# Editing an antibody against a Sneathia sugar transporter subunit

The target is PTS sugar transporter subunit IIA from Sneathia.

Target sequence: MYGVIVTAHGSLATGLESALKLVNGEMKNVKYCNFLETYTSEDIKEKIKKAIQELEDYEGIFILTDIMGGTPSNQAVLLSQNEKNIKVLGGVNFSMLYAAANAEGNMEVALKDILEEFKEVIGYFGQEEKSSEQALFSDGI

Starting antibody Fv, numbered sequentially along each chain: VH: EVQLQESGTELVKPGASVKISCKASGYIFTSSRSHWVKQRPEQGLEWIGYIDPFNFFTKYNEKFKVKATLTADQSSSTAYMQLNSLTSEDSAVYFCKRNFFGEDSYEYWGQGTTLTVSS VL: DIELTQSPSSLSASLGGKVTITCKASQDVYGYLGWYQHKPGKGPRLLIHYASKLQPGIPSRFRGSGSGRDYSFSISNLEGGDIATYYCLQYSSGYTFGGGTKLEIK

Co-folded model of the target and the binder:
């Protein structure tokens, strides 16, 4: 079982917490670090560092960030260099959070599974689907 | 109290399909994966796959990718497994369960569904 | 796929004795290996995870060890309640059970 840290600009991290609580209930393995308008990079670094310490008993930690190369992401990457199994992801959404919170097994395999689940649930509602039904209703039929 | 109630014993003909159910109660159904495990009396346990009942993502043991189809119904808190093109090799007890590991997980298994494929 | 070779397939031992079961993986599982107890008429019960970590409420006479591909499980001070089939489970990549070890007392 892995610890999870969500860190993002504004209140996005606690916004995802609100949604996760509604769907899953309380998740003890997940911590949330908002990068608020008044924060410096040192402020968010200290919040992430504290969250890492609170999750030290887990097999490893996934840090989910909103924007690759943003301040929360950069501080998470720097902190990961001096810690055991820590992986930093960008582009967090609700499905990524859900998958990370439930991840098991080898961390490299778990990382691939989180990304696969994240990618497979992205889509839109319309007349074109990638199912066998969509193939049946294509122009060639 | 956490409970996983499986559908009852099934007797089916070769070549048919069967759909086994697993109704969850006592926890938030979308809070954990629903796993399926095959037990043969002399051969032990095999993991079939899981479904995330929140977003319906599935992951299968490669051995079962064609044999099994996993689905879930959030409104009834029920996971399903369909087994296709049944043969005598599919005669087994099938268990559903929550995640294998978790901080607050109590290890809960369904009672098992016995499937007999008559020749 | 990762295969697990569990040995022996069956054991007979005396009350108060000690038994050891081995599990060899076809590739490194990085310590992601658990041990299950399965008694007739009950669902399997997890005893040990991450090679050596006891589950809450499991007596310390159950012990796991190993790394890489090679893992072992032992039960000391055998009791009649230990009559069961024991399985290793790798969860490094997917989930694979060993073939099982049937333990009998006397």
């Amino acid at each position: 079982m892995y610890g999870v840290i969500v860190t993002a600009h504004g209140s996005l991290a606690t916004g995802l917490e609100s949604a996760l609580k509604l769907v899953n209930g309380e998740m003890k393995n997940v911590k949330y670090c908002n990068f608020l308008e008044t924060y410096t990079s040192e402020d968010i670094k200290e919040k992430i560092k504290k969250a890492i310490q609170e999750l030290e008993d887990y097999e490893g930690i996934f840090i989910l960030t909103d924007i690759m190369g943003g301040t929360p992401s950069n501080q998470a990457v720097l902190l990961s260099q001096n810690e055991k199994n820590i992986k930093v992801l960008g582009g967090v959404n609700f499905s990524m959070l859900y998958a990370a919170a439930n991840a098991e097994g080898n961390m490299e395999v778990a990382l691939k599974d989180i990304l696969e689940e994240f990618k497979e649930v992205i889509g839109y509602f319309g007349q074109e689907e990638k199912s066998s039904e969509q193939a049946l209703f294509s122009d060639g039929i | 109290e956490v409970q996983l109630q499986e559908s009852g014993t099934e007797l089916v003909k070769p070549g048919a399909s069967v759909k086994i159910s697993c109704k969850a109660s006592g926890y938030i159904f979308t809070s954990s994966r629903s796993h399926w495990v095959k037990q043969r009396p002399e051969q032990g346990l095999e993991w079939i796959g899981y479904i995330d009942p929140f977003n319906f993502f599935t992951k299968y043991n490669e051995k079962f990718k064609v044999k099994a189809t996993l689905t879930a119904d959030q409104s009834s808190s029920t996971a399903y497994m369909q087994l296709n093109s049944l043969t005598s090799e599919d005669s087994a007890v099938y268990f559903c369960k929550r995640n294998f590991f978790g901080e607050d997980s109590y290890e809960y298994w369904g009672q098992g569904t016995t499937l007999t494929v008559s020749s | 796929d990762i295969e697990l070779t569990q040995s022996p397939s069956s054991l007979s031992a005396s009350l108060g004795g000690k038994v050891t079961i081995t599990c060899k993986a076809s590739q490194d599982v990085y310590g992601y290996l658990g041990w299950y107890q399965h008694k007739p008429g009950k669902g399997p019960r997890l005893l040990i995870h991450y090679a050596s970590k006891l589950q809450p409420g499991i007596p310390s006479r159950f012990r796991g060890s190993g790394s890489g591909r090679d893992y072992s499980f032992s039960i000391s001070n055998l009791e009649g309640g230990d009559i069961a089939t024991y399985y290793c489970l790798q969860y490094s990549s997917g989930y694979t059970f060993g073939g099982g070890t049937k333990l009998e007392i006397k």

Every structure and outcome here is a computational prediction, and none comes from an assay.

## CDR-H2 and the light-chain loops

Problem: Suppose heavy-chain F57I and light-chain Y91D are introduced. What happens to predicted binding?

Solution: It weakens greatly, so the starting design remains the parent, the best so far. In the parent, heavy-chain F57 lies against target E116, E117 and E120, and light-chain Y91 against target G105. The variant has no reliable pose. Losing either ring could cost packing, and aspartate may suit this acidic surface poorly.

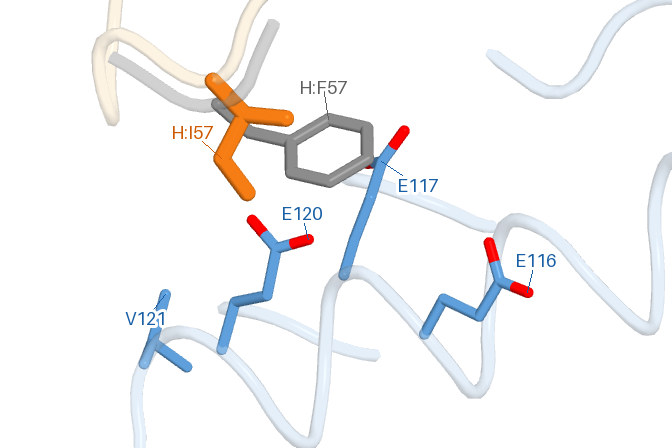
Heavy-chain F57I near target E116, E117 and E120, with the old side chain gray, the new one orange and target residues blue. Only one of the repeated predictions is pictured each time, with dashes for its possible hydrogen bonds; the text goes by what most predictions agree on, which may be fewer bonds.

Problem: Is the modelled effect of heavy-chain N55T with light-chain S93N enhancing, neutral or detrimental?

Solution: Enhancing, and both edits carry forward. Heavy-chain T55 keeps the hydrogen bond to target E117 and the contact with V121, and adds packing on Y98 and E117. Light-chain N93 meets target V109 as serine did. Threonine's methyl group may supply the gain, though the edits are not separated.

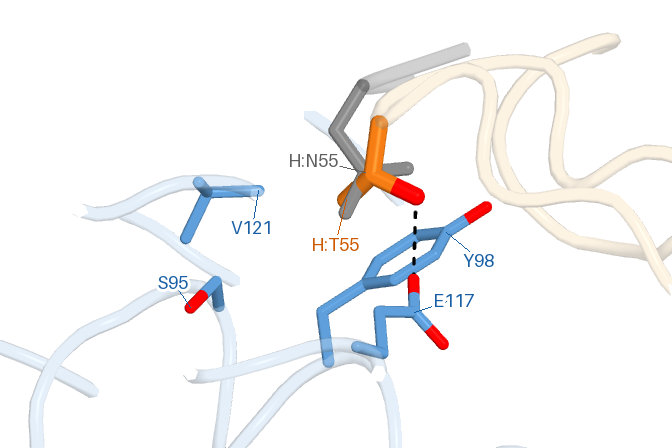
Heavy-chain N55T beside target Y98, E117 and V121.

Problem: In your view, are heavy-chain T55N and F100Q with light-chain Y32I and S92L a predicted gain or loss?

Solution: Seemingly a large loss, with no dependable pose, so the parent stays. The edits undo the threonine, replace a ring that grazes target E104, and alter light-chain Y32 and S92, which hydrogen-bond to target Y2 and N106 respectively. No single edit can be blamed.

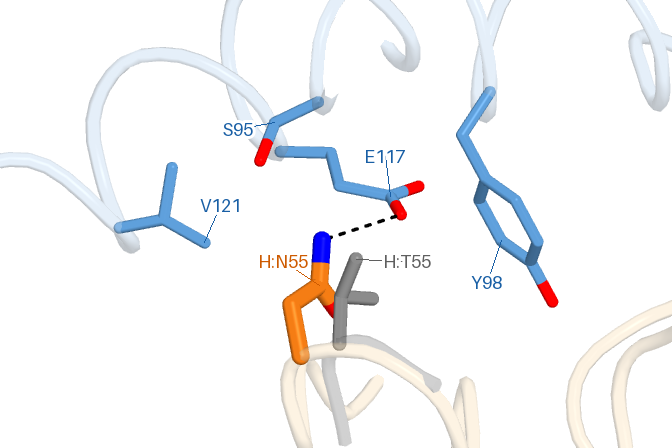
Heavy-chain T55N beside target Y98, E117 and V121.

Problem: Does heavy-chain S31G with light-chain Y32H improve predicted binding?

Solution: Yes, and this variant becomes the parent. Light-chain H32 trades tyrosine's hydrogen bond to target Y2 for bonds to E59 and the G105 backbone. Heavy-chain G31 only brushes target N24, where serine packed. The smaller, polar histidine ring plausibly suits this loop surface, though glycine may also contribute.

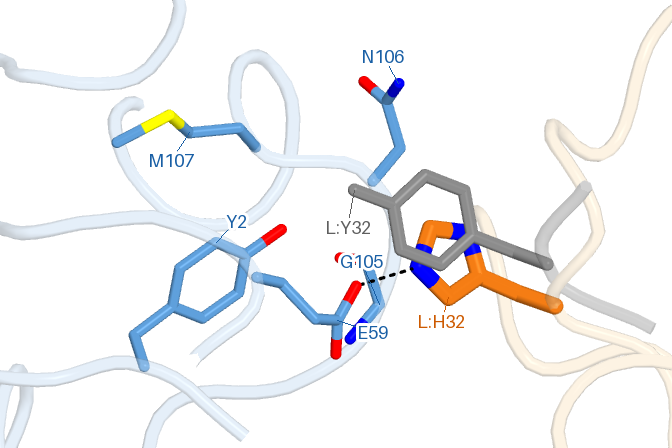
Light-chain Y32H among target Y2, E59, G105 and N106.

## CDR-H1, CDR-H3 and their neighbors

Problem: Suppose heavy-chain F29Y and E103P are introduced. What happens to binding?

Solution: Little change is predicted, and neither is kept. Heavy-chain Y29 reaches target N24 and G25, whereas phenylalanine had no lasting contact. Heavy-chain position 103 has none before or after. The pose shifts and heavy-chain T30 loses its hydrogen bonds to target V23 and Y98, perhaps cancelling the gain.

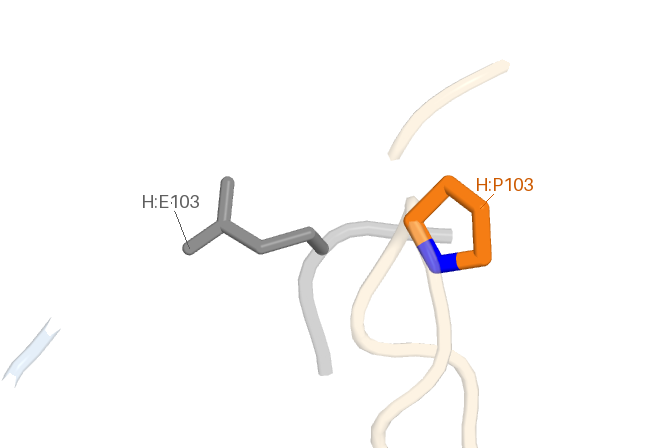
Heavy-chain E103P, with the old binder laid onto the new pose and no target residue near enough to draw.

Problem: How would you classify the computed effect of heavy-chain F29G with T30M?

Solution: Neutral, so the parent stays. Heavy-chain G29 merely grazes target V23. In a shifted pose, heavy-chain M30 packs on that valine and hydrogen-bonds to its backbone, but lacks threonine's bond to target Y98. This looks like an even exchange.

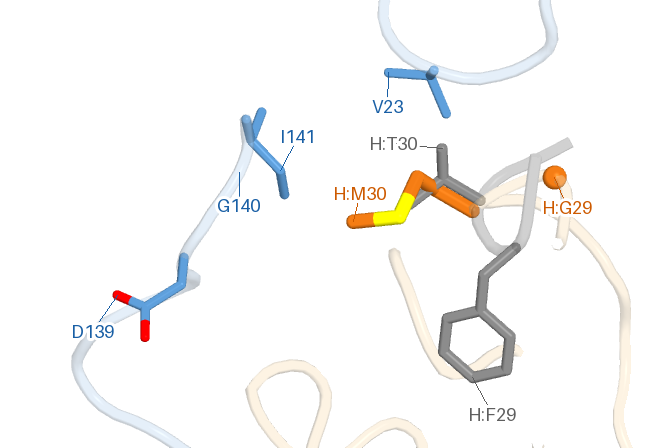
Heavy-chain T30M and F29G near target V23.

Problem: Is heavy-chain E103P alone a predicted gain or loss?

Solution: Seemingly a wash, and it is set aside. The glutamate has no steady partner, and proline's new contact with target M1 apparently adds little.

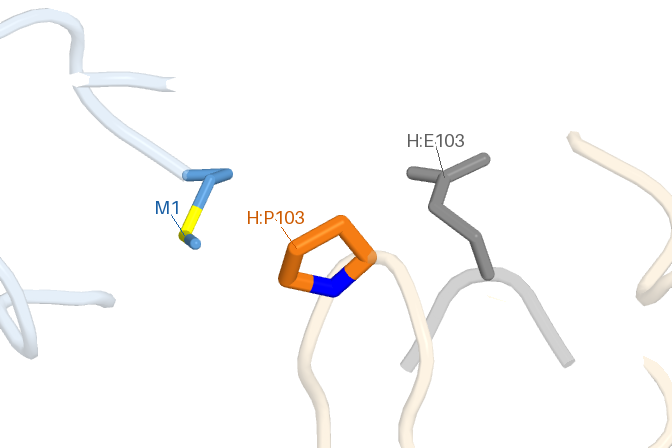
Heavy-chain E103P beside target M1.

Problem: Do heavy-chain F29Y and T30M with light-chain V29I and Y91W improve modelled binding?

Solution: Yes, and all four carry forward. In a shifted pose, heavy-chain Y29 packs on target N24 and G25, and heavy-chain M30 replaces threonine's hydrogen bonds with packing on target V23. Light-chain W91 rests on target G105, which tyrosine only skimmed, while light-chain I29, like valine, makes no steady contact. Heavy-chain R33 also gains a salt bridge to target E104. Broader packing may explain the gain, but the credit cannot be divided.

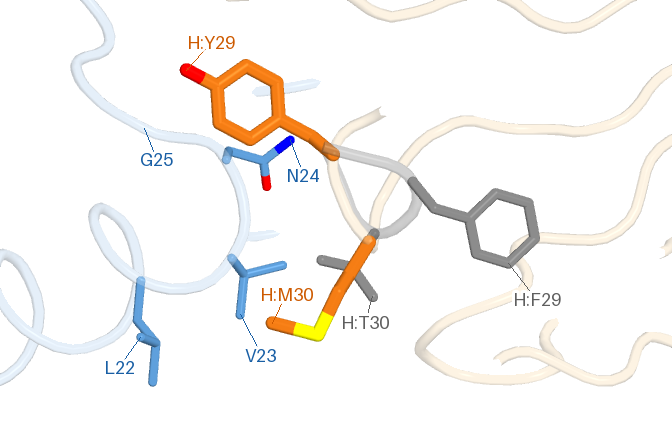
Heavy-chain T30M and F29Y beside target V23, N24 and G25.

Problem: Suppose heavy-chain E103P enters this parent. What happens to binding?

Solution: It is predicted to improve, and proline is kept. Glutamate lay against target K28, whereas proline packs on G25 and E26. Heavy-chain F101 also gains contact with target Y98. Proline restricts the backbone and removes a negative charge, which seems to pay only once the surrounding edits position this loop suitably.

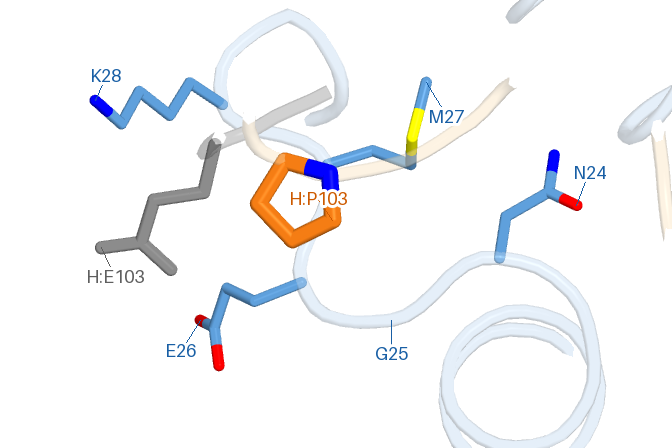
Heavy-chain E103P beside target G25, E26 and K28.

Problem: Is the predicted effect of heavy-chain G102L enhancing, neutral or detrimental?

Solution: Detrimental, so glycine stays. It lightly touches target N24 and M27, while leucine finds no steady partner. Heavy-chain F101 loses target Y98, and heavy-chain P103 loses target G25. The loop may need glycine's small size or backbone freedom to seat its neighbors.

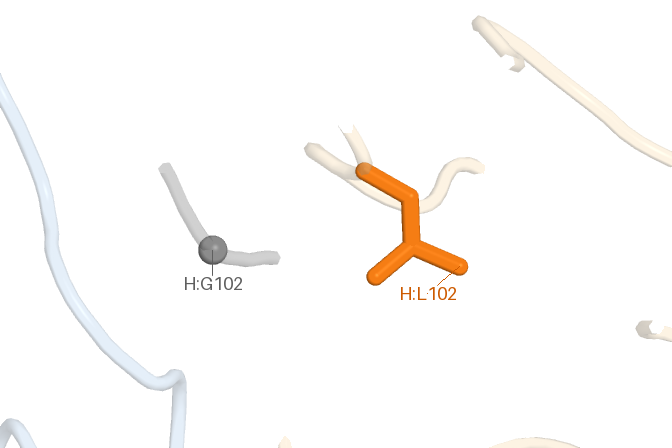
Heavy-chain G102L, with the old binder laid onto the new pose and no target residue near enough to draw.

## CDR-L1 and CDR-L3

Problem: Would you call light-chain Y30G with W91Y a modelled gain or loss?

Solution: Seemingly neither, and the parent stands. Light-chain G30 gives up tyrosine's contact with target N106, while light-chain Y91 covers target E104 and G105 as tryptophan does. Either ring appears adequate there. Heavy-chain R33 also loses its salt bridge, and the contacts do not explain why these losses cost so little.

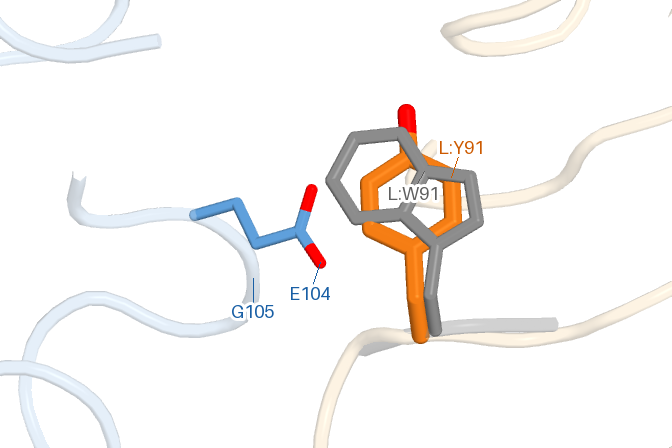
Light-chain W91Y against target E104 and G105.

## CDR-H2 and the surrounding loops

Problem: Does heavy-chain Y29Q with F54Y improve predicted binding?

Solution: No, it is a regression and is dropped. Heavy-chain Q29 only brushes target N24 and M27, losing tyrosine's packing along V23 to G25. Heavy-chain Y54 keeps target V23 and Y98 but loses F94, and the pose shifts. A hydroxyl may fit this hydrophobic patch poorly, though either edit could be responsible.

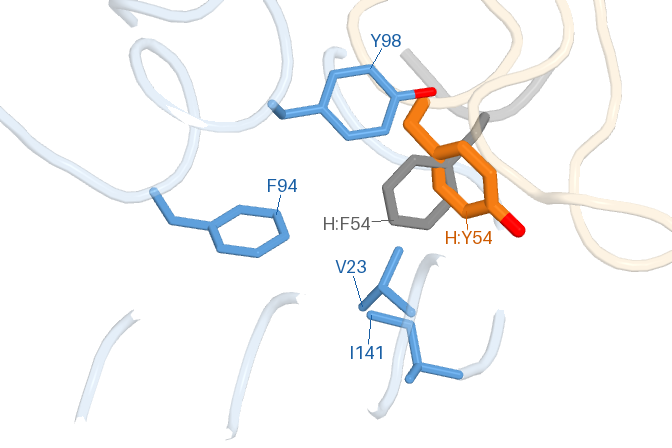
Heavy-chain F54Y among target V23, F94 and Y98.

Problem: Suppose heavy-chain F56G is introduced. What happens to predicted binding?

Solution: It hardly changes, and the parent stays. Neither residue holds a steady target contact, so this ring seems dispensable for binding.

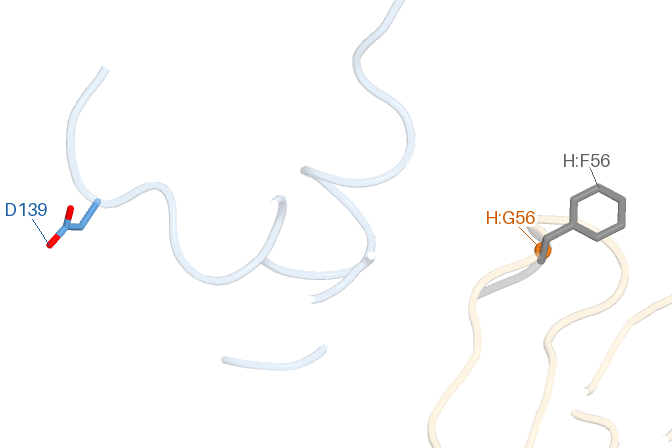
Heavy-chain F56G near target D139.

Problem: How would you classify the computed effect of heavy-chain S32D, F57M, K59E and P103D together?

Solution: Strongly detrimental, with no trustworthy pose, so none is kept. In the parent, heavy-chain S32 grazes target Y98, heavy-chain K59 forms a salt bridge with target D113, and heavy-chain F57 and P103 lie against target glutamates. Adding three carboxylates while removing a lysine probably repels this acidic face, and losing the ring may add to the cost.

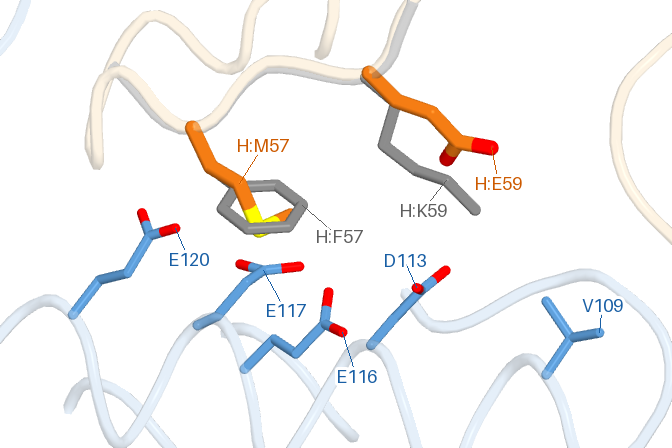
Heavy-chain F57M and K59E near target D113, E116, E117 and E120, with the variant laid onto the earlier design's pose.

Problem: Is heavy-chain D52F with light-chain S92Y a predicted gain or loss?

Solution: Seemingly a loss, so the parent stays. Heavy-chain F52 packs on target Y98 and N102 but cannot make aspartate's hydrogen bond to Y98. Light-chain Y92 still bonds to target N106 and adds packing on G105. The pose shifts and heavy-chain M30 loses target V23, suggesting that the added bulk displaces useful contacts.

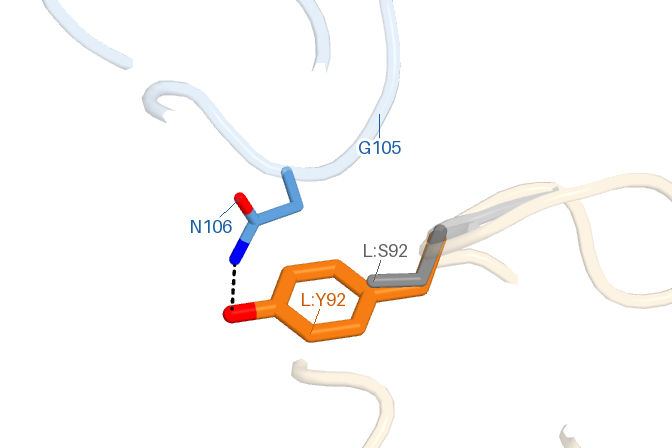
Light-chain S92Y beside target G105 and N106.

## The whole interface

The best design carries heavy-chain F29Y, T30M, S31G, N55T and E103P, and light-chain V29I, Y32H, Y91W and S93N. It is predicted to bind far better than the start, with a confidently modelled interface.

Final sequence: VH: EVQLQESGTELVKPGASVKISCKASGYIYMGSRSHWVKQRPEQGLEWIGYIDPFTFFTKYNEKFKVKATLTADQSSSTAYMQLNSLTSEDSAVYFCKRNFFGPDSYEYWGQGTTLTVSS VL: DIELTQSPSSLSASLGGKVTITCKASQDIYGHLGWYQHKPGKGPRLLIHYASKLQPGIPSRFRGSGSGRDYSFSISNLEGGDIATYYCLQWSNGYTFGGGTKLEIK

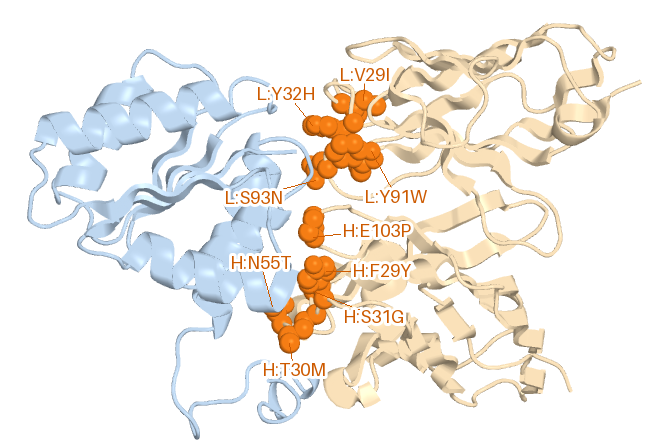
The final complex, with the target pale blue, the binder pale orange and side chains that differ from the start as orange spheres.

The predictions favor nonpolar packing from target V23 to E26, supplied by heavy-chain Y29, M30 and P103, with flexible heavy-chain G102 alongside. Heavy-chain F54 covers target V23, F94 and Y98. Target Y98 also takes a hydrogen bond from heavy-chain D52 and packing from heavy-chain T55 and F101.

Along the acidic helix, they favor an aromatic ring at heavy-chain 57, over target E116, E117 and E120, and a positive charge at heavy-chain 59, facing target D113. Around target E104 to N106, they favor a ring at light-chain 91 and polar partners in heavy-chain R33 and light-chain S92 and Y95. Light-chain H32 and Y50 hydrogen-bond to target E59.

The models disfavor leucine at heavy-chain 102. On the less certain evidence of combined edits, they also argue against new carboxylates facing the target, replacing heavy-chain F54 or F57, and added bulk at heavy-chain 52 and light-chain 92.